Q: The target is a DinB family protein from Saprospira, or possibly one domain of it, with this sequence: MSIITTAQYILEDLQTAIEQLSDEQFASPNSLINASVGQHSRHIIEFFQCLEEQTPEGSICYDLRQRKTEIETSTQAASLAIDGILAWLQTEPQEQSLQLLVDHSLAKEEQEKSPIQSSLHREIAFNVEHAIHHMAIFKISLKYAYPNIELAETFGLAPSTYRHQQRQS

The starting design is a 72-residue helical minibinder: SEEEEEAMRRLAEFVEKFVKKIEKLAKEGFTPYEIDMFMRVARYRLMAARRMGNEELIAIAEDALKYLRERQ

Structure prediction before any mutation:
């Protein structure tokens, strides 16, 4: 299974969960996850959108991603944004070199970003792990607040962790 | 080929879901952001349909783009 196919499954899991929520449920603050499900979902979506939009330029800076608050308050907007990312991934984007521009300094003043050598498929793999991380965080909130929610067995799980659990059942 | 047939089936399923979403949201109205996202999907689907040479899917994607452009 390719990293592109894995990303598609992860995003479909996210989309299915979002589509089970009202806008109010999606946007409601939750102290257990220190944010709303909408805010966590927006972070996932905007990172993927940033990668898609900036790849033609040959360099990626996630700090410069476009930000749209509608994604965290509207389940329809979030689901459509995911559809856009899925449509892109289904074109099977070709592996290509990218420079990753990262501001990793803890200094108070903003510093010039330094490049790190990367590639499109490496960044997709990063986005997959980033998505799994956020989904694992708010999975607990969803199960607690909405016990009847239908989440995929893979929801918030790395593929290797899922395979290990399958062997034990 | 079996690979081409599977790719065509997946594209057709995605286009069908996409049209249903447009129809549902047409009753409620679209925000500017929602229109932008629908346009993005339709452009990728048009590109895929053209690569396959599927005239029916090309027409569906072009019709969707025309519909959405009128609402910008």
């Amino acid at each position: 299974m390719s990293i592109i196919t894995t990303a598609q499954y992860i995003l479909e899991d996210l989309q299915t969960a979002i589509e089970q929520l009202s806008d109010e449920q999606f946007a409601s603050p939750n102290s257990l996850i220190n944010a709303s499900v909408g805010q966590h979902s927006r972070h996932i979506i905007e990172f993927f959108q940033c990668l898609e939009e900036q790849t033609p330029e040959g360099s990626i800076c996630y700090d410069l991603r476009q930000r749209k608050t509608e994604i965290e308050t509207s389940t329809q907007a979030a689901s459509l944004a995911i559809d856009g990312i899925l449509a892109w991934l289904q074109t099977e984007p070709q592996e290509q070199s990218l420079q990753l521009l990262v501001d990793h300094s803890l200094a108070k003043e903003e510093q010039e970003k330094s490049p790190i050598q990367s590639s499109l498929h490496r960044e997709i793999a990063f986005n997959v792990e980033h998505a799994i991380h956020h989904m694992a965080i708010f999975k607990i909130s969803l199960k607690y607040a909405y016990p009847n929610i239908e989440l995929a067995e893979t929801f918030g799980l790395a593929p290797s962790t899922y395979r290990h659990q399958q062997r034990q059942s | 080929s079996e690979e081409e047939e599977e790719a065509m089936r997946r594209l057709a399923e995605f286009v069908e879901k996409f049209v249903k979403k447009i129809e549902k949201l047409a009753k409620e109205g679209f925000t500017p952001y929602e229109i932008d996202m629908f346009m993005r999907v339709a452009r990728y689907r048009l590109m895929a349909a053209r690569r396959m040479g599927n005239e029916e899917l090309i027409a569906i994607a072009e019709d969707a783009l025309k519909y959405l452009r009128e609402r910008q």

Where does it sit?

A: On a mostly helical surface running from target Gln76 to Glu92, with acidic residues such as Glu52, Glu53 and Glu70 nearby. All structures and binding outcomes here are computed predictions, not measurements.

Q: The first step is A7Q, in the binder's first helix, where Ala7 has no steady target contact. Would it bind any differently?

A: No, predicted binding is essentially the same. Gln7 hydrogen-bonds to target Glu92 without evident benefit, so the starting sequence remains the working design.

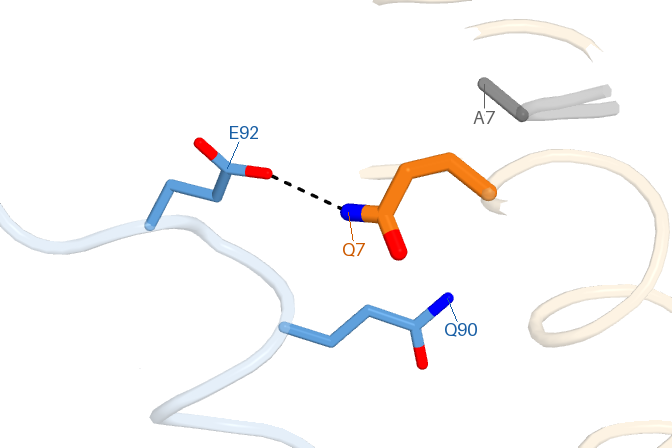
A7Q beside target Gln90 and Glu92, with the old side chain gray, the new one orange and target residues blue. The close-ups each come from a single predicted structure, whose polar contacts are dashed; the description keeps to bonds found in a majority of the models.

Q: Binder Leu25, further along that helix, rests against target Gln76. Is it true that L25I would leave binding unaffected?

A: No, binding is predicted to drop. Ile25 still meets Gln76, but binder Thr31 and Tyr33 lose their hydrogen bonds to target Glu70 and Gln49. In this sequence, the altered branching may shift how the binder sits.

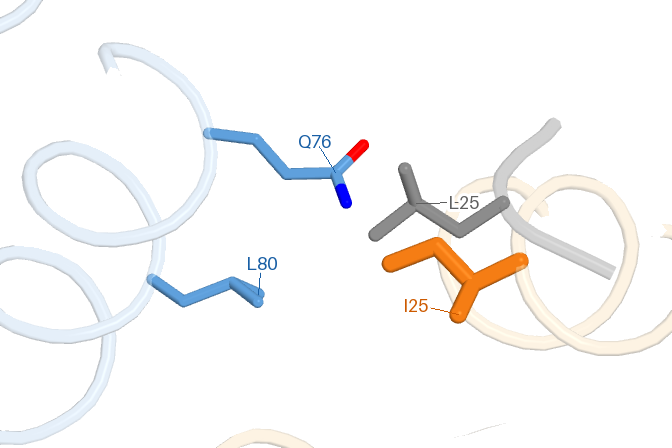
L25I with target Gln76 and Leu80.

Q: In the binder's second helix, Arg40 forms salt bridges with target Glu52 and Glu53 and touches Gly84. Which binds more strongly, R40S or the working design?

A: The working design, by a large predicted margin. Ser40 makes no steady contact, and the bonds to target Glu70 and Gln49 disappear. Short, neutral serine presumably can neither reach the acidic pair nor offset its charge.

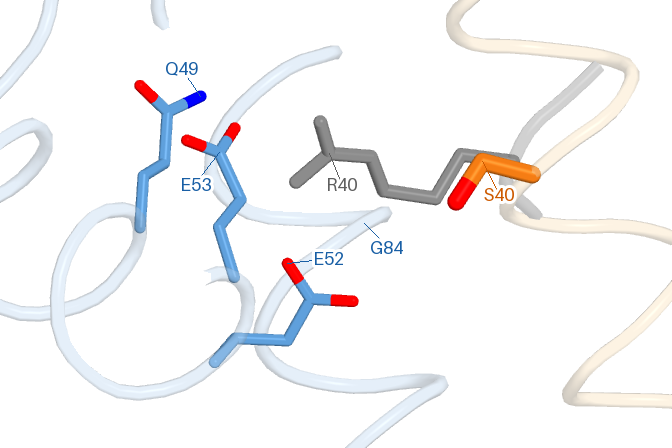
R40S with target Gln49, Glu52, Glu53 and Gly84.

Q: Neither binder Ala7 nor Tyr67, in the third helix, steadily touches the target. Is A7Q/Y67F affinity-enhancing, affinity-reducing or neutral?

A: Affinity-enhancing in the predictions, and it becomes the working design. Gln7 only grazes target Glu92, Phe67 makes no steady contact, and binder Arg40 adds packing against target Glu53. Since A7Q alone is neutral, Y67F or the pairing seems responsible, though the contacts hardly explain why.

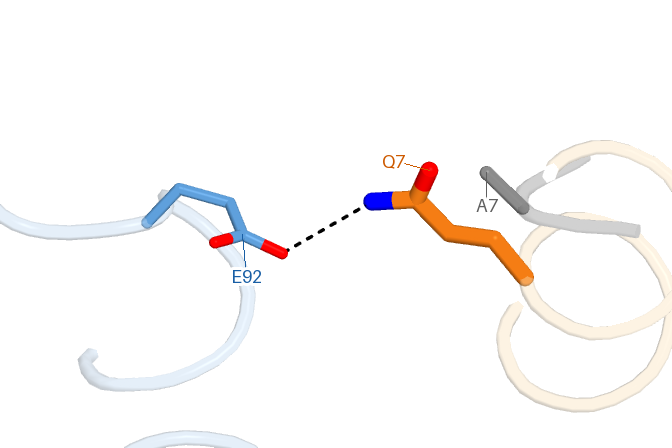
A7Q near target Glu92, with the old binder laid onto the new pose.

Q: In this working design, binder Phe30 reaches from a loop to target Gln76 and Leu80. How does F30M change affinity?

A: It is predicted to lower it sharply. Met30 holds neither contact, and binder Lys24 loses its hydrogen bond to Gln76. The rigid ring may brace this corner better than a flexible chain.

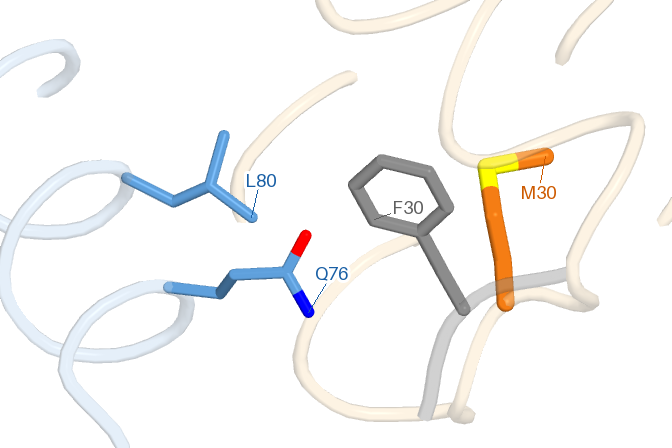
F30M with target Gln76 and Leu80.

Q: Y44R/R45N alters the second helix. Binder Tyr44 hydrogen-bonds to target Glu52 and lies against Ala87, Trp88 and Thr91, while binder Arg45 touches Ala87 and bonds to target Gln90. Would binding differ?

A: Yes, it is expected to be weaker. Arg44 forms a salt bridge with Glu52 and keeps the other neighbours, while Asn45 only brushes Ala87 and Gln90. The new charge pair apparently cannot make up for what is removed, but the two mutations' effects cannot be separated.

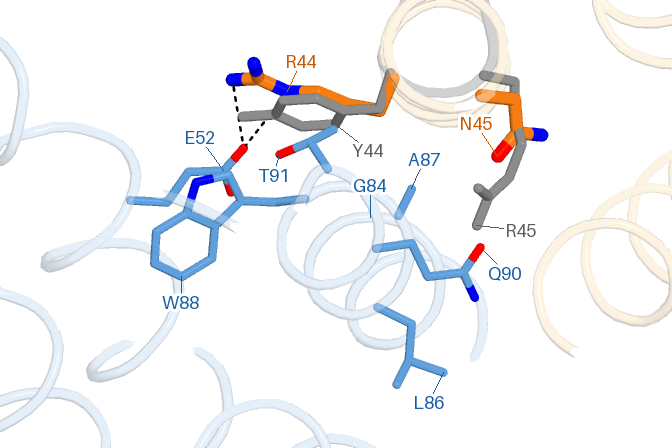
Y44R/R45N with target Glu52, Ala87, Trp88, Gln90 and Thr91.

Q: Binder Lys24 bonds to target Gln76, Arg40 pairs with the two glutamates, and second-helix Met47 touches target Thr91. Would K24L/R40Y/M47L leave binding unaffected?

A: No, predicted binding falls steeply. Leu24 loses contact and Leu47 scarcely reaches Thr91. Tyr40 hydrogen-bonds to target Glu52 but cannot form salt bridges. Losing that charge is a plausible cause, as with R40S, though the other mutations may contribute.

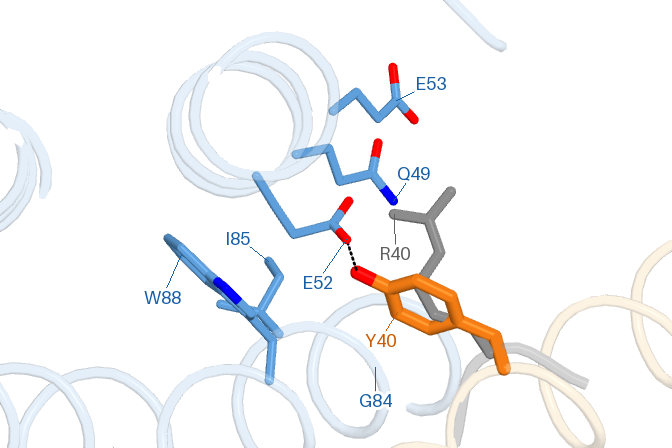
R40Y with target Glu52, Glu53, Gly84 and Trp88.

Q: Take F14V/Y33M/R40E. Besides Arg40, it replaces first-helix Phe14, which covers target Asp83, Leu86, Ala87 and Gln90, and second-helix Tyr33, which bonds to target Gln49 amid Lys68, Glu70, Ile71 and Ala77. How does it rank against the working design?

A: The working design is predicted to bind far more strongly. Val14 just skims Gln90, Met33 retains only Glu70, and Glu40 puts a negative charge beside target Glu52. Repulsion and lost aromatic packing probably add up.

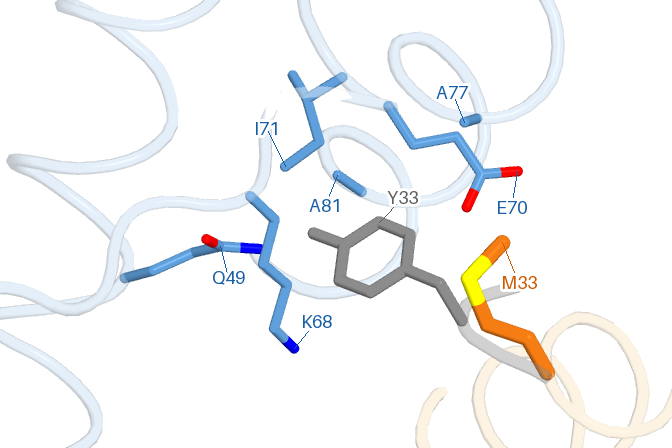
Y33M with target Gln49, Lys68, Glu70, Ile71 and Ala77.

Q: F14E/E34Q/Y44R changes the binder's Phe14 and Tyr44, both against target Ala87, plus second-helix Glu34, which bonds to target Gln76, touches Ala77 and Leu80, and lies near the like-charged Glu70. Is that enhancing, reducing or neutral?

A: Strongly affinity-reducing, as modelled. No reliable bound arrangement emerges, so new contacts cannot be described. Swapping two interface rings for charged groups may outweigh any relief from neutralising Glu34.

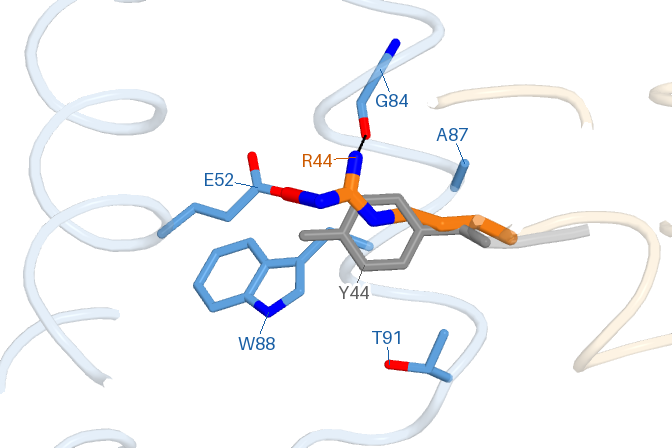
Y44R with target Glu52, Ala87, Trp88 and Thr91.

Q: F14Q/K24R/Y44E replaces the same two rings, along with the lysine bonded to target Gln76. What happens to affinity?

A: It is expected to fall a long way, and again the binder's placement is too uncertain to interpret. Both rings are gone, and Glu44 might repel target Glu52, but no single mutation can be blamed.

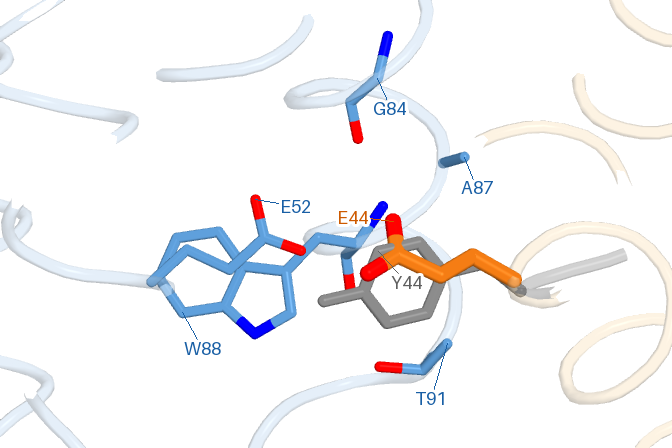
Y44E with target Glu52, Ala87, Trp88 and Thr91.

Q: Binder Phe38, in the second helix, leans on target Leu80. Would F38L bind any differently?

A: Yes, more strongly by prediction, so it joins A7Q/Y67F in the working design. Leu38 still meets Leu80, binder Leu25 settles against target Gln76 and Leu80, and binder Val41 reaches target Ala87, although binder Lys21, Lys24 and Phe30 give up contacts. The smaller side chain may let the helices fit more snugly around Leu80.

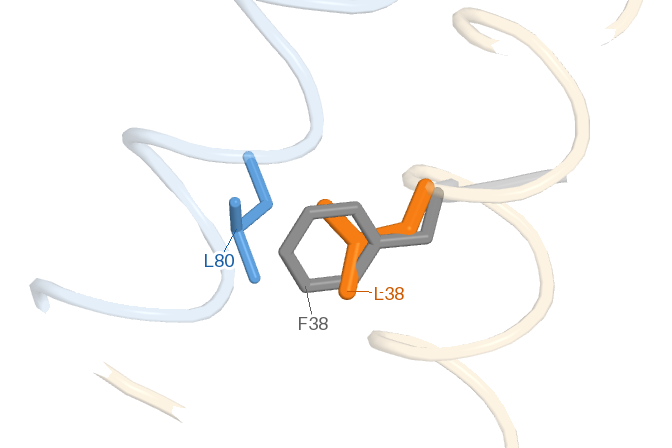
F38L with target Leu80.

Q: Binder Leu25 now touches target Gln76 and Leu80, and second-helix Met37 lies over target Leu80 and Ala81. Is it true that L25N/M37S would make no difference?

A: No, computed binding drops greatly. Asn25 hardly reaches Gln76, and Ser37 keeps Leu80 but loses Ala81. Small polar groups likely cover this hydrophobic patch poorly.

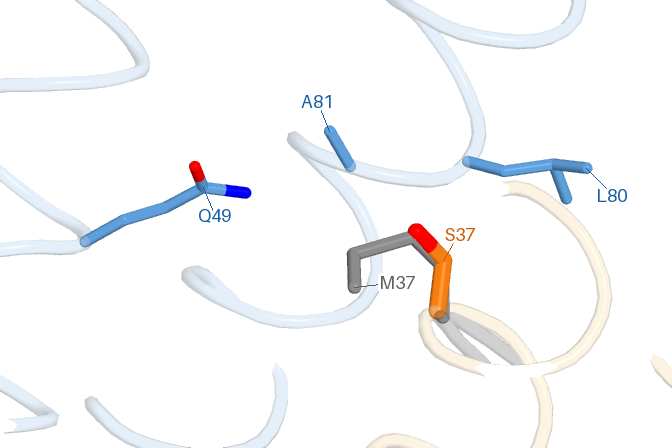
M37S with target Gln49, Leu80 and Ala81.

Q: F14P/M37F changes that same methionine and binder Phe14, which at this stage touches target Gln90. Which is stronger, the variant or the working design?

A: The working design is far ahead in predicted binding. Pro14 barely meets Gln90, Phe37 touches target Leu80 and Gly84 but not Ala81, and the bonds to target Glu70 and Gln49 vanish. Proline may distort the first helix, and the bulky ring may displace the second.

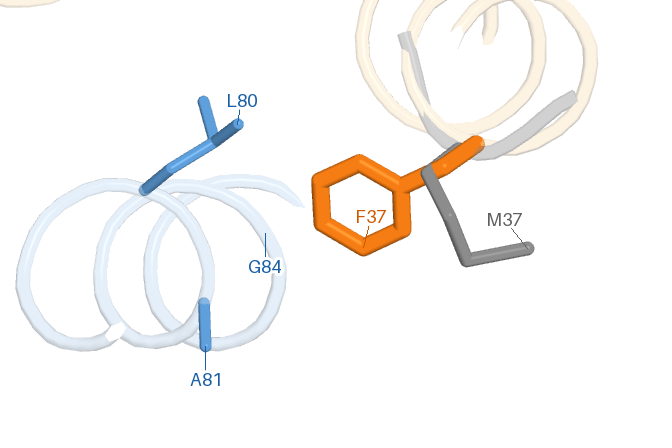
M37F with target Leu80, Ala81 and Gly84, the old binder laid onto the new pose.

Q: Binder Leu25 contacts target Gln76 and Leu80, second-helix Val41 contacts target Asp83 and Ala87, and binder Arg45 touches Ala87 and bonds to target Gln90. How would you categorise L25I/V41T/R45A?

A: As affinity-enhancing in the predictions, and all three mutations enter the working design. Ile25 keeps both contacts, Thr41 stays against Asp83 and hydrogen-bonds to the backbone of target Gly84, and Ala45 grazes Ala87. Binder Arg10 gains a salt bridge to target Glu12, and binder Phe14 regains target Asp83 and Leu86. Threonine's hydroxyl may help by adding a bond without extra bulk, but its contribution is not isolated. L25I, unfavorable alone earlier, is either outweighed or better suited to its new neighbours.

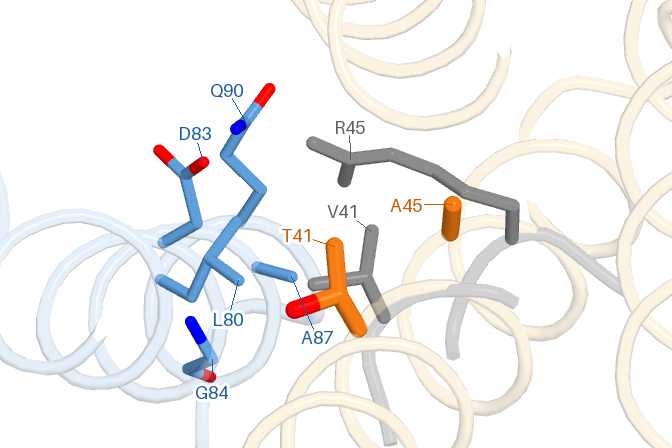
V41T/R45A with target Asp83, Gly84, Ala87 and Gln90.

Q: Binder Asn54 sits in a loop without steady target contact. How does N54S change affinity?

A: Predicted affinity stays about the same. Ser54 makes no steady contact either, which probably explains it, and the working design keeps asparagine.

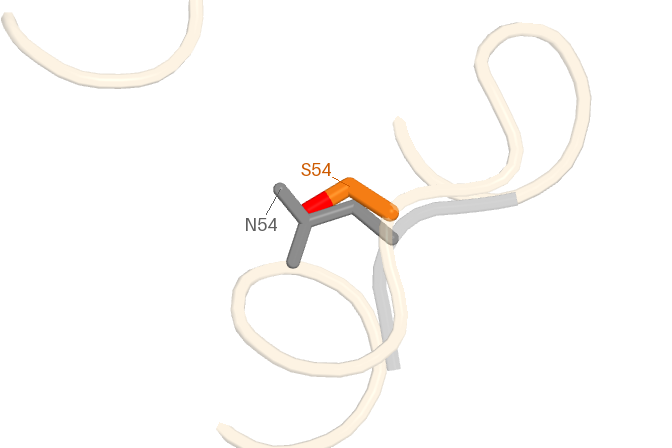
N54S, with no target residue close enough to be drawn.

Q: Binder Glu34 bonds to target Gln76 near Glu70, and both it and binder Leu38 touch target Leu80. Would E34D/L38W bind differently?

A: Yes, it is predicted to bind much more weakly. Asp34 keeps the Gln76 bond and both new residues touch Leu80, but binder Ile25 loses Leu80, and the bonds to target Glu70 and Gln49 break. Crowding by tryptophan would fit leucine's advantage over phenylalanine, though the shorter aspartate may also matter.

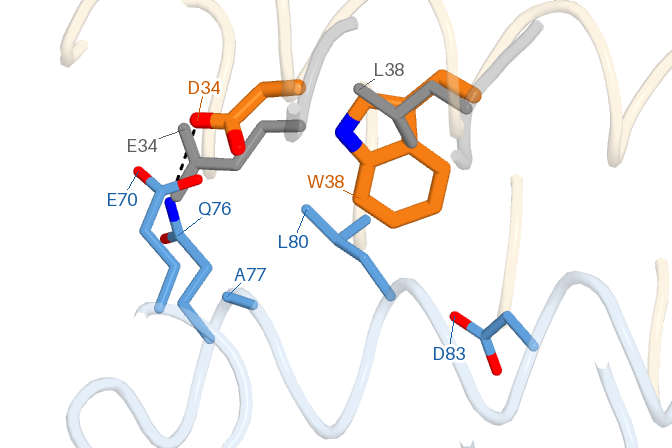
E34D/L38W with target Glu70, Gln76 and Leu80.

Q: Which design comes out best overall?

A: The one carrying A7Q/L25I/F38L/V41T/R45A/Y67F. It is predicted to bind far better than the start, with a confidently modelled interface.

Its sequence is: SEEEEEQMRRLAEFVEKFVKKIEKIAKEGFTPYEIDMLMRTARYALMAARRMGNEELIAIAEDALKFLRERQ

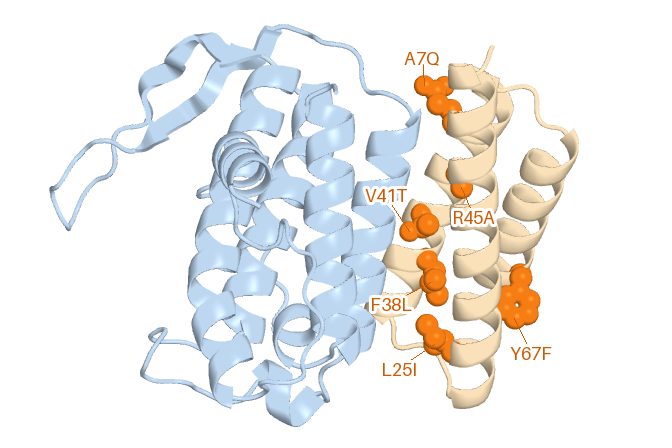
The whole final complex, with the target pale blue, the binder pale orange and side chains that differ from the start as orange spheres.

Q: What does this target want from a binder?

A: The predictions favor an interface built on the binder's second helix. Positively charged Arg40 faces target Glu52 and Glu53. Binder Tyr33 and Tyr44 combine ring packing with hydrogen bonds to target Gln49 and Glu52, while first-helix Phe14 covers target Leu86 and Ala87. The evidence for these three rings comes from combined mutations.

Around target Leu80, they favor medium-sized hydrophobic side chains, namely binder Ile25, Met37 and Leu38, with Phe30 kept in the loop. Binder Thr41 offers a hydrogen bond to the target backbone, and position 45 can be small. Binder Lys21 pairs with target Glu19 and Asp83, though no step varies it.

They disfavor a neutral or acidic residue at binder position 40 and, in the combinations tried, charges in place of the interface rings, proline at 14, small polar groups at 25 and 37, and large rings at 37 or 38. Several variants with weaker predicted binding also lose the bonds from binder Thr31 and Tyr33, so a mutation should be judged across the whole interface.